# Designing a nanobody against a bacterial spike base protein: CDR replacements on a mixed greasy and charged site

The site asks a binder to satisfy two kinds of chemistry at once. Target strands offer greasy side chains such as Val57, Phe59 and Leu68, with Pro69 at their edge, while Arg37, Arg53, Arg71, Asp51 and Glu52 bring charge of both signs nearby. The target is a bacterial spike base protein of the RCAP_Rcc01079 family, and the binder is a nanobody. Structures and rankings alike are computed by a model, not measured, so whether any design binds is unknown.

Target: MAASRKPVTDSANATAPASGFAAITPHDSTDLTYVTRGVYVGGAGNIVAVDERNNPVTFTGVTAGTVLPIRVRRINSTSTTATSLVALW

Starting nanobody: QVQLQESGGGLVQAGGSLRLSCAASGSDISGDVAGWYRQAPGKQREFVAISLGELEIYAGSVKGRFTISRDNAKNTVYLQMNSLEPEDTAVYYCNVLDDDDNYWGQGTQVTVSA

Co-folded model of the target and the binder:
């Protein structure tokens, strides 16, 4: 099965609409199905997001309604207090 | 390939201000996600601020005190840090996220003395 590719004319735009979305269930070891291009935050709080190189980064005090424009492979459950998270890819 | 170089760190007393700069070369970053992160010794790297176009997102602990901005003509991202506290002491890293990769600078030390 061929991997999805971005054409060169599409490659520079972090503001492009997401092609898919799904609710995130935070988990300390289980990765998301797809690396995100954004994370919607429905309930305010803290988020521990793991990047593509498996490095965790803490996002403290993220407000409800925020879309974080970040590439995330996993959201850890430990220390994540934000709720209603939606992966955007 | 994007290369990032932070500058502007240093020693400052509590209540003071610093302005960090992140100069990018190799590619125009005006359309990319740019941000600042920080890491204190023994702690996990922490989000500080993100800029994308007119969008600015801040960590709760710095909101109202720090301001991210850009000068697209200089291909540079800034972090204005006001009302600094000892808890802001960390190495500050610039980050740029393009379609293909996630670029980091080498960091600049900020030390806030009581």
């Amino acid at each position: 099965m061929a991997a999805s590719r971005k054409p060169v004319t599409d490659s520079a735009n972090a503001t492009a609409p997401a092609s898919g979305f799904a609710a995130i269930t935070p988990h300390d070891s289980t990765d998301l199905t797809y690396v995100t291009r954004g994370v919607y935050v429905g309930g305010a709080g803290n988020i521990v997001a793991v990047d593509e190189r498996n490095n965790p980064v803490t996002f403290t005090g993220v407000t409800a309604g925020t879309v974080l424009p970040i590439r995330v492979r996993r959201i850890n459950s430990t220390s994540t207090t934000a709720t209603s998270l939606v992966a955007l890819w | 390939q994007v290369q990032l170089q932070e500058s502007g760190g240093g020693l400052v007393q509590a209540g003071g201000s610093l302005r960090l700069s992140c100069a990018a070369s190799g590619s125009d970053i005006s359309g990319d996600v740019a941000g600042w992160y920080r890491q204190a010794p023994g702690k996990q790297r922490e989000f500080v601020a993100i800029s994308l176009g007119e969008l600015e997102i801040y960590a709760g602990s710095v909101k109202g005190r720090f301001t991210i901005s850009r000068d697209n003509a200089k291909n540079t991202v800034y972090l204005q840090m006001n009302s600094l506290e000892p808890e802001d002491t960390a190495v500050y890293y610039c980050n740029v996220l393009d379609d293909d990769d996630n670029y980091w600078g080498q960091g600049t030390q900020v030390t806030v003395s009581a």

Residues are numbered sequentially along each chain, not by an antibody scheme. In the starting model, the binder's framework residues Tyr37, Gln44, Arg45 and Phe47 cover target residues Pro56 to Phe59. Its CDR2 leucines and isoleucines lie on Ala14, Thr66, Leu68 and Pro69, and the CDR3 aspartates face Arg53 and Arg71. Each design below is compared with the baseline, the best design so far, and becomes the new baseline only if it ranks better.

## Asparagine 102 to tyrosine

This CDR3 replacement ranks better and becomes the baseline. Asn102 makes only slight contact with the target's Asp51 and Arg53. Tyr102 rests against Arg71, and its side chain hydrogen-bonds to that residue's backbone, while the binder's Asp101 gives up its own backbone bond there. The likely gain is a larger aromatic surface that keeps a polar group.

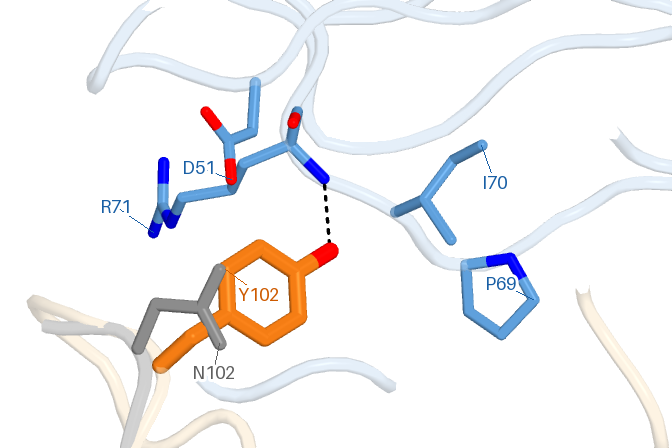
Asparagine 102 to tyrosine, with the old side chain gray, the new one orange and target residues Asp51, Pro69, Ile70 and Arg71 blue. Dashes in these pictures mark polar contacts in a single prediction; the text goes by what most predictions agree on, which may be fewer bonds.

## Glycine 53 to leucine

Replacing Gly53 in CDR2 leaves the predicted ranking about where it was, so the baseline stays. The glycine has no lasting target contact; the leucine gains one, against Thr15. A single added contact with a small, partly polar residue probably contributes little.

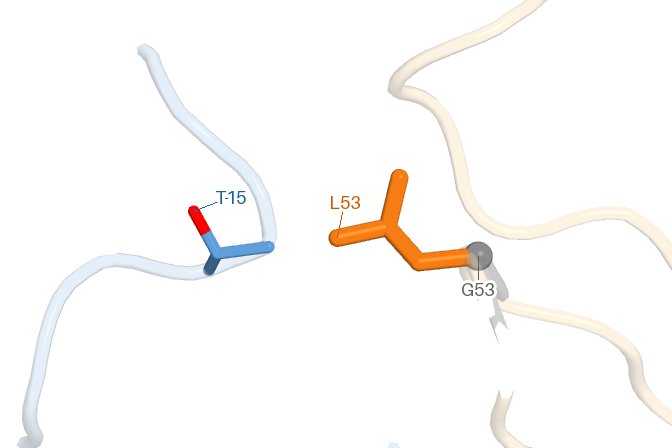
Glycine 53 to leucine, beside target residue Thr15.

## Leucine 52 to tyrosine, glutamate 56 to threonine, tyrosine 102 to glutamate

Together these three replacements produce no real change in the modelled interface, and the baseline is kept. Tyr52 retains the leucine's contacts with Ala14, Thr15 and Pro69 and adds a side-chain hydrogen bond to the backbone of Ala14. Residue 56 touches nothing lasting in either form. Glu102 loses the tyrosine's contacts with Arg71 and sits near the like-charged Asp51, though its backbone bonds to Arg53. A gain at 52 may be offsetting a loss at 102, but the combined design cannot show it.

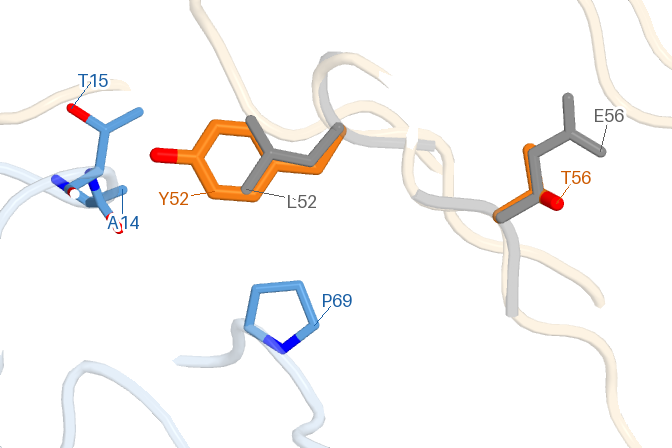
Leucine 52 to tyrosine and glutamate 56 to threonine, with target residues Ala14, Thr15 and Pro69.

## Valine 33 to methionine, leucine 52 to methionine, aspartate 98 to tryptophan

This triple design ranks far worse and is set aside. In the baseline, Val33 and Leu52 both cover Pro69, and Leu52 also reaches Ala14 and Thr15; Asp98 only grazes Arg71. The model finds no dependable placement for the new version, so its contacts cannot be read. Exchanging a small charged side chain for bulky tryptophan is one possible cause, but the three changes are not separated.

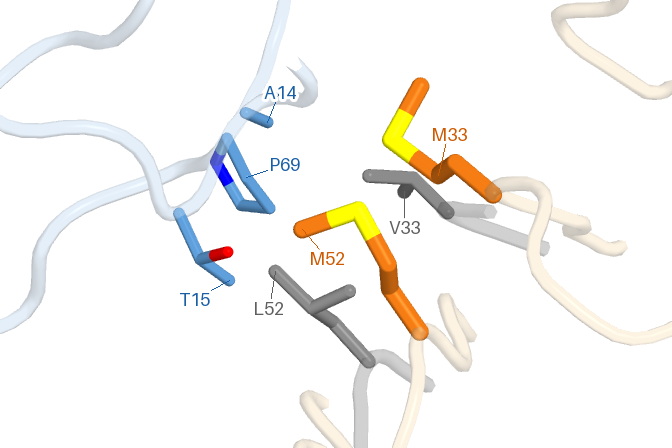
Valine 33 to methionine and leucine 52 to methionine, near target residues Ala14, Thr15 and Pro69.

## Isoleucine 57 to threonine

The modelled interface deteriorates sharply with this lone CDR2 replacement, and the baseline stands. Ile57 lies against Thr66 and Leu68 on a target strand. Threonine is smaller and more polar, so it probably offers that greasy surface too little, and the model no longer places the binder with confidence.

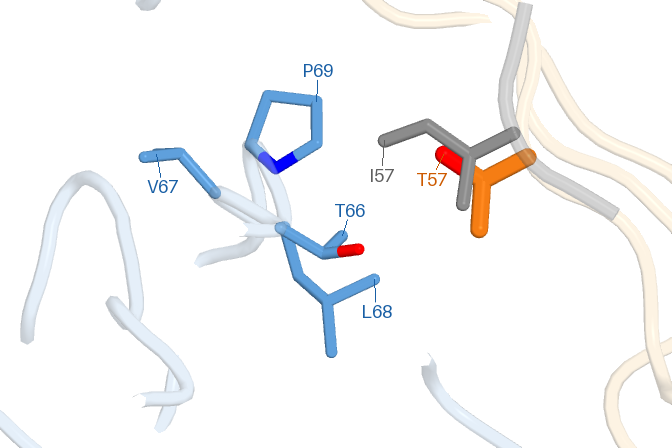
Isoleucine 57 to threonine, facing target residues Thr66, Val67, Leu68 and Pro69.

## Isoleucine 57 to leucine, alanine 59 to methionine, aspartate 100 to leucine

The combination is expected to be a weaker binder than the baseline, which is retained. Leu57 keeps the isoleucine's contacts with Thr66 and Leu68, and residue 59 stays at the fringe of Thr60 either way. At 100, the aspartate's backbone bond to Arg5 disappears and leucine merely grazes Arg71. Yet Tyr102 gains contacts with Asp51 and Arg53, so the contacts do not fully account for the result.

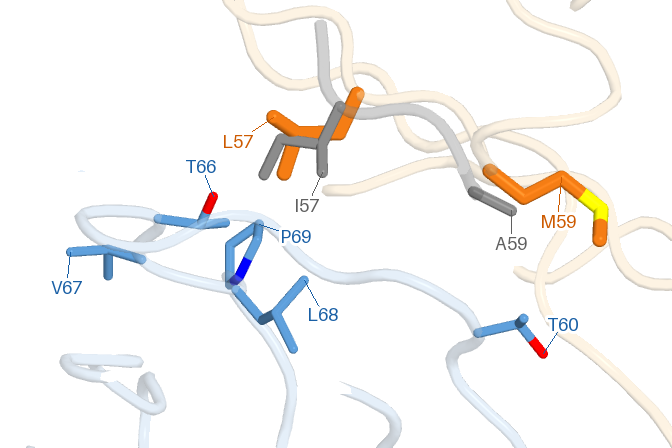
Isoleucine 57 to leucine and alanine 59 to methionine, with target residues Thr60, Thr66, Val67, Leu68 and Pro69.

## Leucine 97 to methionine

This CDR3 replacement ranks about level with the baseline, which does not change. Leu97 lies on Arg71; Met97 covers Ile70 as well. Meanwhile Tyr102 swaps its contacts with Arg71 for a hydrogen bond and packing at Asp51. Methionine is also greasy and of similar size, which fits a near-neutral exchange.

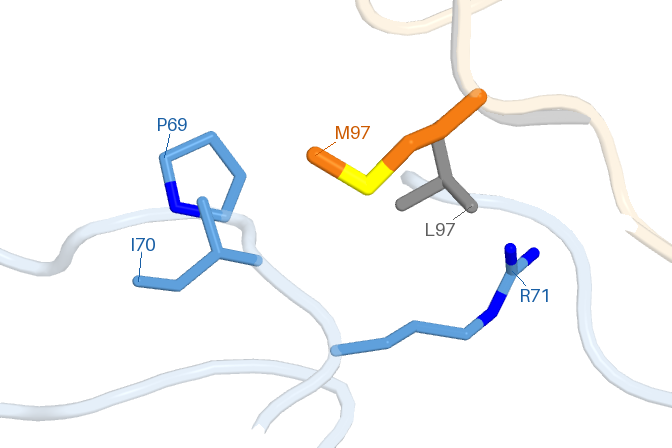
Leucine 97 to methionine, beside target residues Pro69, Ile70 and Arg71.

## Valine 33 to leucine, leucine 55 to phenylalanine, tyrosine 102 to isoleucine

Made together, these replacements are expected to hurt badly, and the baseline is kept. Val33 and Leu55 both touch Pro69 beforehand, while Tyr102 holds Arg71 by packing and a hydrogen bond. Isoleucine cannot make that side-chain bond, which may contribute. No reliable pose emerges, however, and the blame cannot be divided among the three.

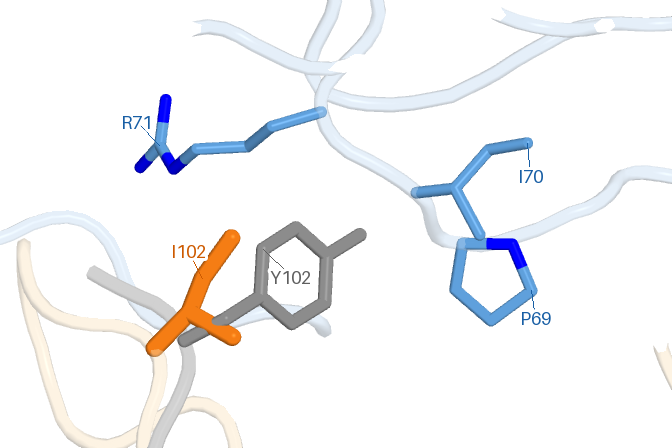
Tyrosine 102 to isoleucine, laid onto the earlier design's pose, with target residues Pro69, Ile70 and Arg71.

## Leucine 97 to phenylalanine

Phenylalanine at 97 ranks far worse, so leucine remains in the baseline. The pose itself is clear: Phe97 still covers Arg71 and adds Ile70, the same pair methionine reaches. The listed contacts therefore do not explain the size of the drop.

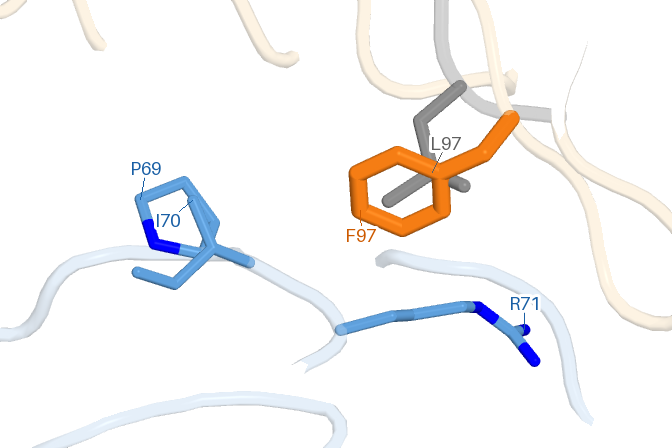
Leucine 97 to phenylalanine, against target residues Pro69, Ile70 and Arg71.

## Leucine 52 to valine, alanine 59 to threonine, tyrosine 102 to arginine

The modelled interface deteriorates greatly with this trio, and the baseline holds. Leu52 had covered Ala14, Thr15 and Pro69, Ala59 had only brushed Thr60, and Tyr102 had held Arg71. Arg102 places positive charge in a neighborhood that already includes Arg71 and Arg53, a plausible source of repulsion. Without a trustworthy pose or single replacements, that remains a guess.

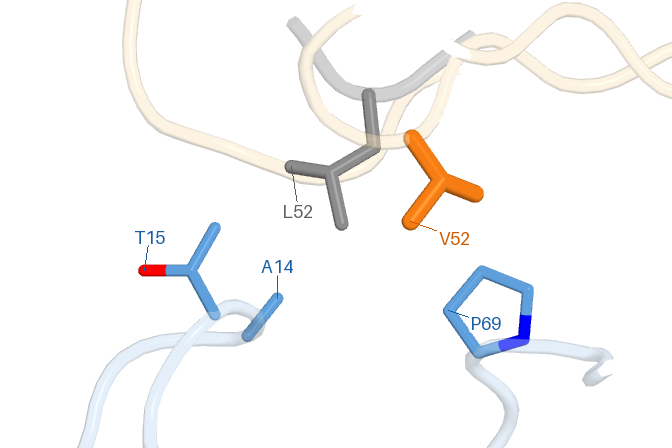
Leucine 52 to valine, laid onto the earlier design's pose, near target residues Ala14, Thr15 and Pro69.

## Leucine 97 to tryptophan

Tryptophan at 97 ranks better and is carried forward into a new baseline. Where leucine met only Arg71, Trp97 spans Ala14, Arg37, Pro69, Ile70 and Arg71. Tyr102 now bonds to Asp51 and packs on Asp51 and Glu52, giving up its bond to the Arg71 backbone; Gly60 also loses a backbone bond to Thr60. Breadth of contact probably matters here, since phenylalanine, also aromatic, reached fewer residues and fared poorly.

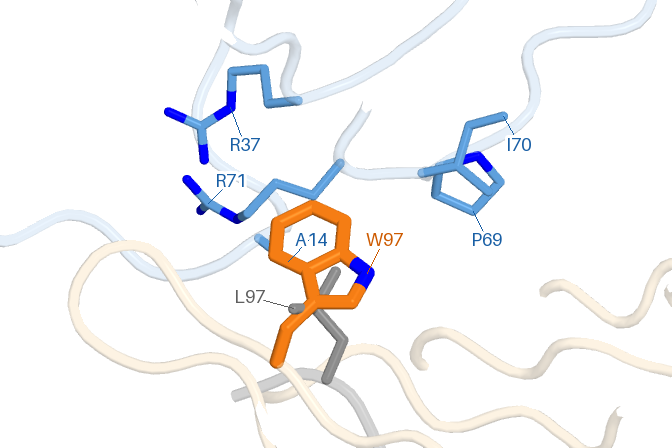
Leucine 97 to tryptophan, with target residues Ala14, Arg37, Pro69, Ile70 and Arg71.

## Valine 33 to aspartate

Aspartate at 33 in CDR1 is predicted to hurt severely, leaving the baseline as it was. Val33 sits on Pro69, a greasy contact. A charged side chain is poorly suited to replace it, which likely explains why the model loses a confident placement.

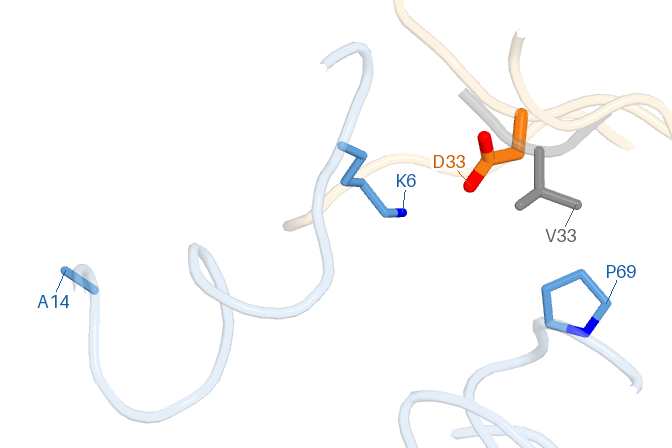
Valine 33 to aspartate, near target residues Lys6, Ala14 and Pro69.

## Aspartate 100 to alanine

This CDR3 design ranks worse, and the aspartate stays in the baseline. Asp100 hydrogen-bonds to Ser11. Ala100 has no polar side chain to do so, though its backbone bonds to Arg5 and neighboring Asp99 gains contact with Val8. Losing the Ser11 bond is the simplest explanation.

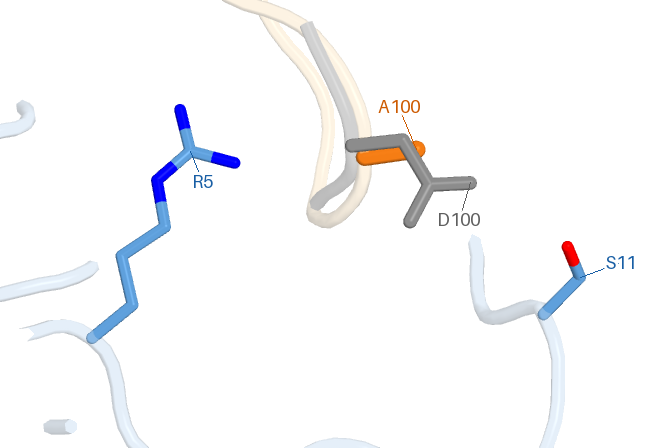
Aspartate 100 to alanine, beside target residues Arg5 and Ser11.

## Leucine 52 to asparagine

Replacing Leu52 alone with asparagine makes for a far weaker expected binder, and the baseline is unchanged. The leucine packs on Ala14 and Thr15. Asparagine is polar and has little greasy surface to offer in return, a likely reason that no dependable pose is found.

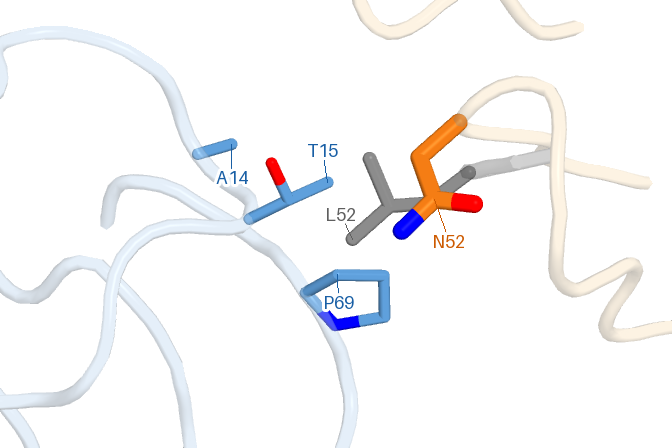
Leucine 52 to asparagine, with target residues Ala14, Thr15 and Pro69.

## Glycine 31 to lysine, leucine 55 to phenylalanine, aspartate 98 to phenylalanine

As a group, these replacements rank far worse, and the baseline is retained. Gly31 lies at the margin of Asn13 and Ala14, Leu55 covers Pro69, and Asp98 only skims Arg71. The new side chains are all larger, so crowding is possible, but the pose is too uncertain to show it or to single out one change.

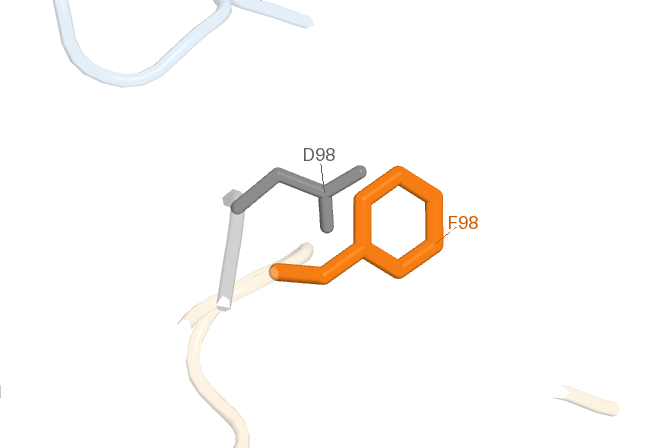
Aspartate 98 to phenylalanine, laid onto the earlier design's pose, with no target residue close enough to be drawn.

## Aspartate 32 to tyrosine, leucine 52 to tyrosine, isoleucine 57 to methionine

This triple design ranks better, and all three replacements enter the baseline. Tyr52 packs on Ala14, Thr15 and Pro69, and its side chain bonds to the backbone of Ala14 and Thr15. Met57 shifts from the isoleucine's partner, Leu68, to Pro69, while Val33 loses its contact there. Residue 32 has no lasting target contact before or after. Tyr52's mix of ring and polar group is the clearest visible gain, but the shares of the three remain unknown.

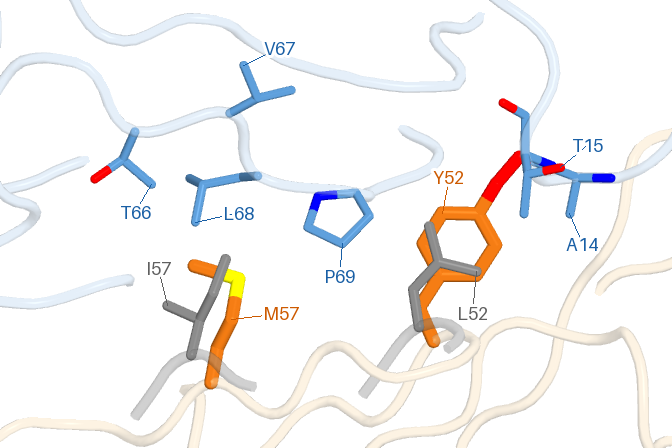
Leucine 52 to tyrosine and isoleucine 57 to methionine, with target residues Ala14, Thr15, Thr66, Val67, Leu68 and Pro69.

## Aspartate 99 to phenylalanine

Phenylalanine at 99 sends the predicted ranking down steeply, so the baseline keeps its aspartate. Asp99 forms a salt bridge with Arg37, and its backbone bonds to Arg71. Phenylalanine has no charge with which to pair Arg37, the probable reason for the loss, and the model gives no firm pose.

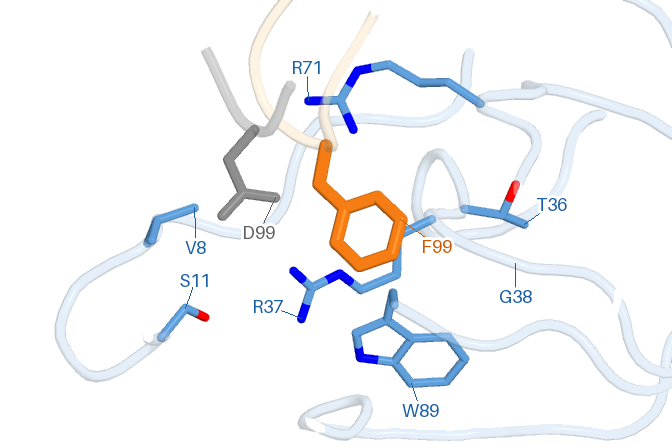
Aspartate 99 to phenylalanine, laid onto the earlier design's pose, near target residues Val8, Ser11, Arg37 and Arg71.

## The overall best design

The best design carries tyrosine at 32, 52 and 102, methionine at 57 and tryptophan at 97. It ranks far better than the starting nanobody, with a confident predicted interface.

Final nanobody: QVQLQESGGGLVQAGGSLRLSCAASGSDISGYVAGWYRQAPGKQREFVAISYGELEMYAGSVKGRFTISRDNAKNTVYLQMNSLEPEDTAVYYCNVWDDDDYYWGQGTQVTVSA

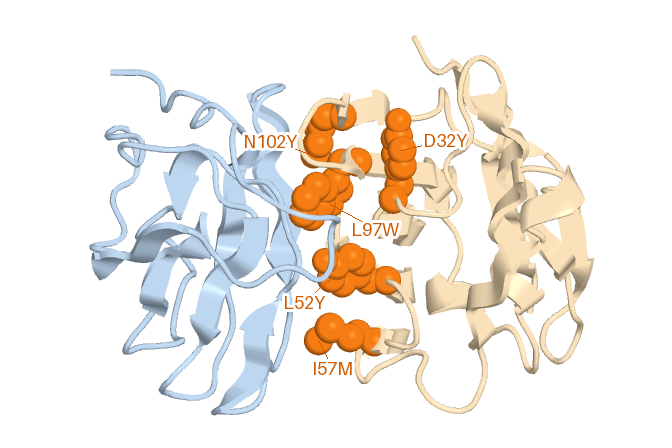
The whole final complex, target pale blue and binder pale orange, with side chains that differ from the start shown as orange spheres.

## What this target wants from a binder

The predictions favor a broad, partly aromatic surface around Pro69, flanked by well-placed polar and charged groups. At 97, tryptophan is the clearest choice: methionine is neutral and phenylalanine far worse, so being aromatic is not enough. At 102, tyrosine helps on its own, combining packing with hydrogen bonding; isoleucine and arginine appear only in failing combinations.

Position 52 needs substantial packing on Ala14 and Thr15. Tyrosine supplies it with added hydrogen bonds and belongs to the best design, though it was never tested alone; asparagine is strongly disfavored. Position 57 wants a greasy side chain. Isoleucine and methionine both appear in good designs, while threonine fails.

Keep the acids at 99 and 100, which face Arg37 and Ser11, and keep charge away from 33. Be wary of phenylalanine at 55 and large aromatics at 98, which occur only in combinations that rank far worse. Framework residues Tyr37, Gln44, Arg45 and Phe47 hold Pro56 to Phe59 in both the first and final models. They were never varied, so leaving them alone is prudent rather than proven.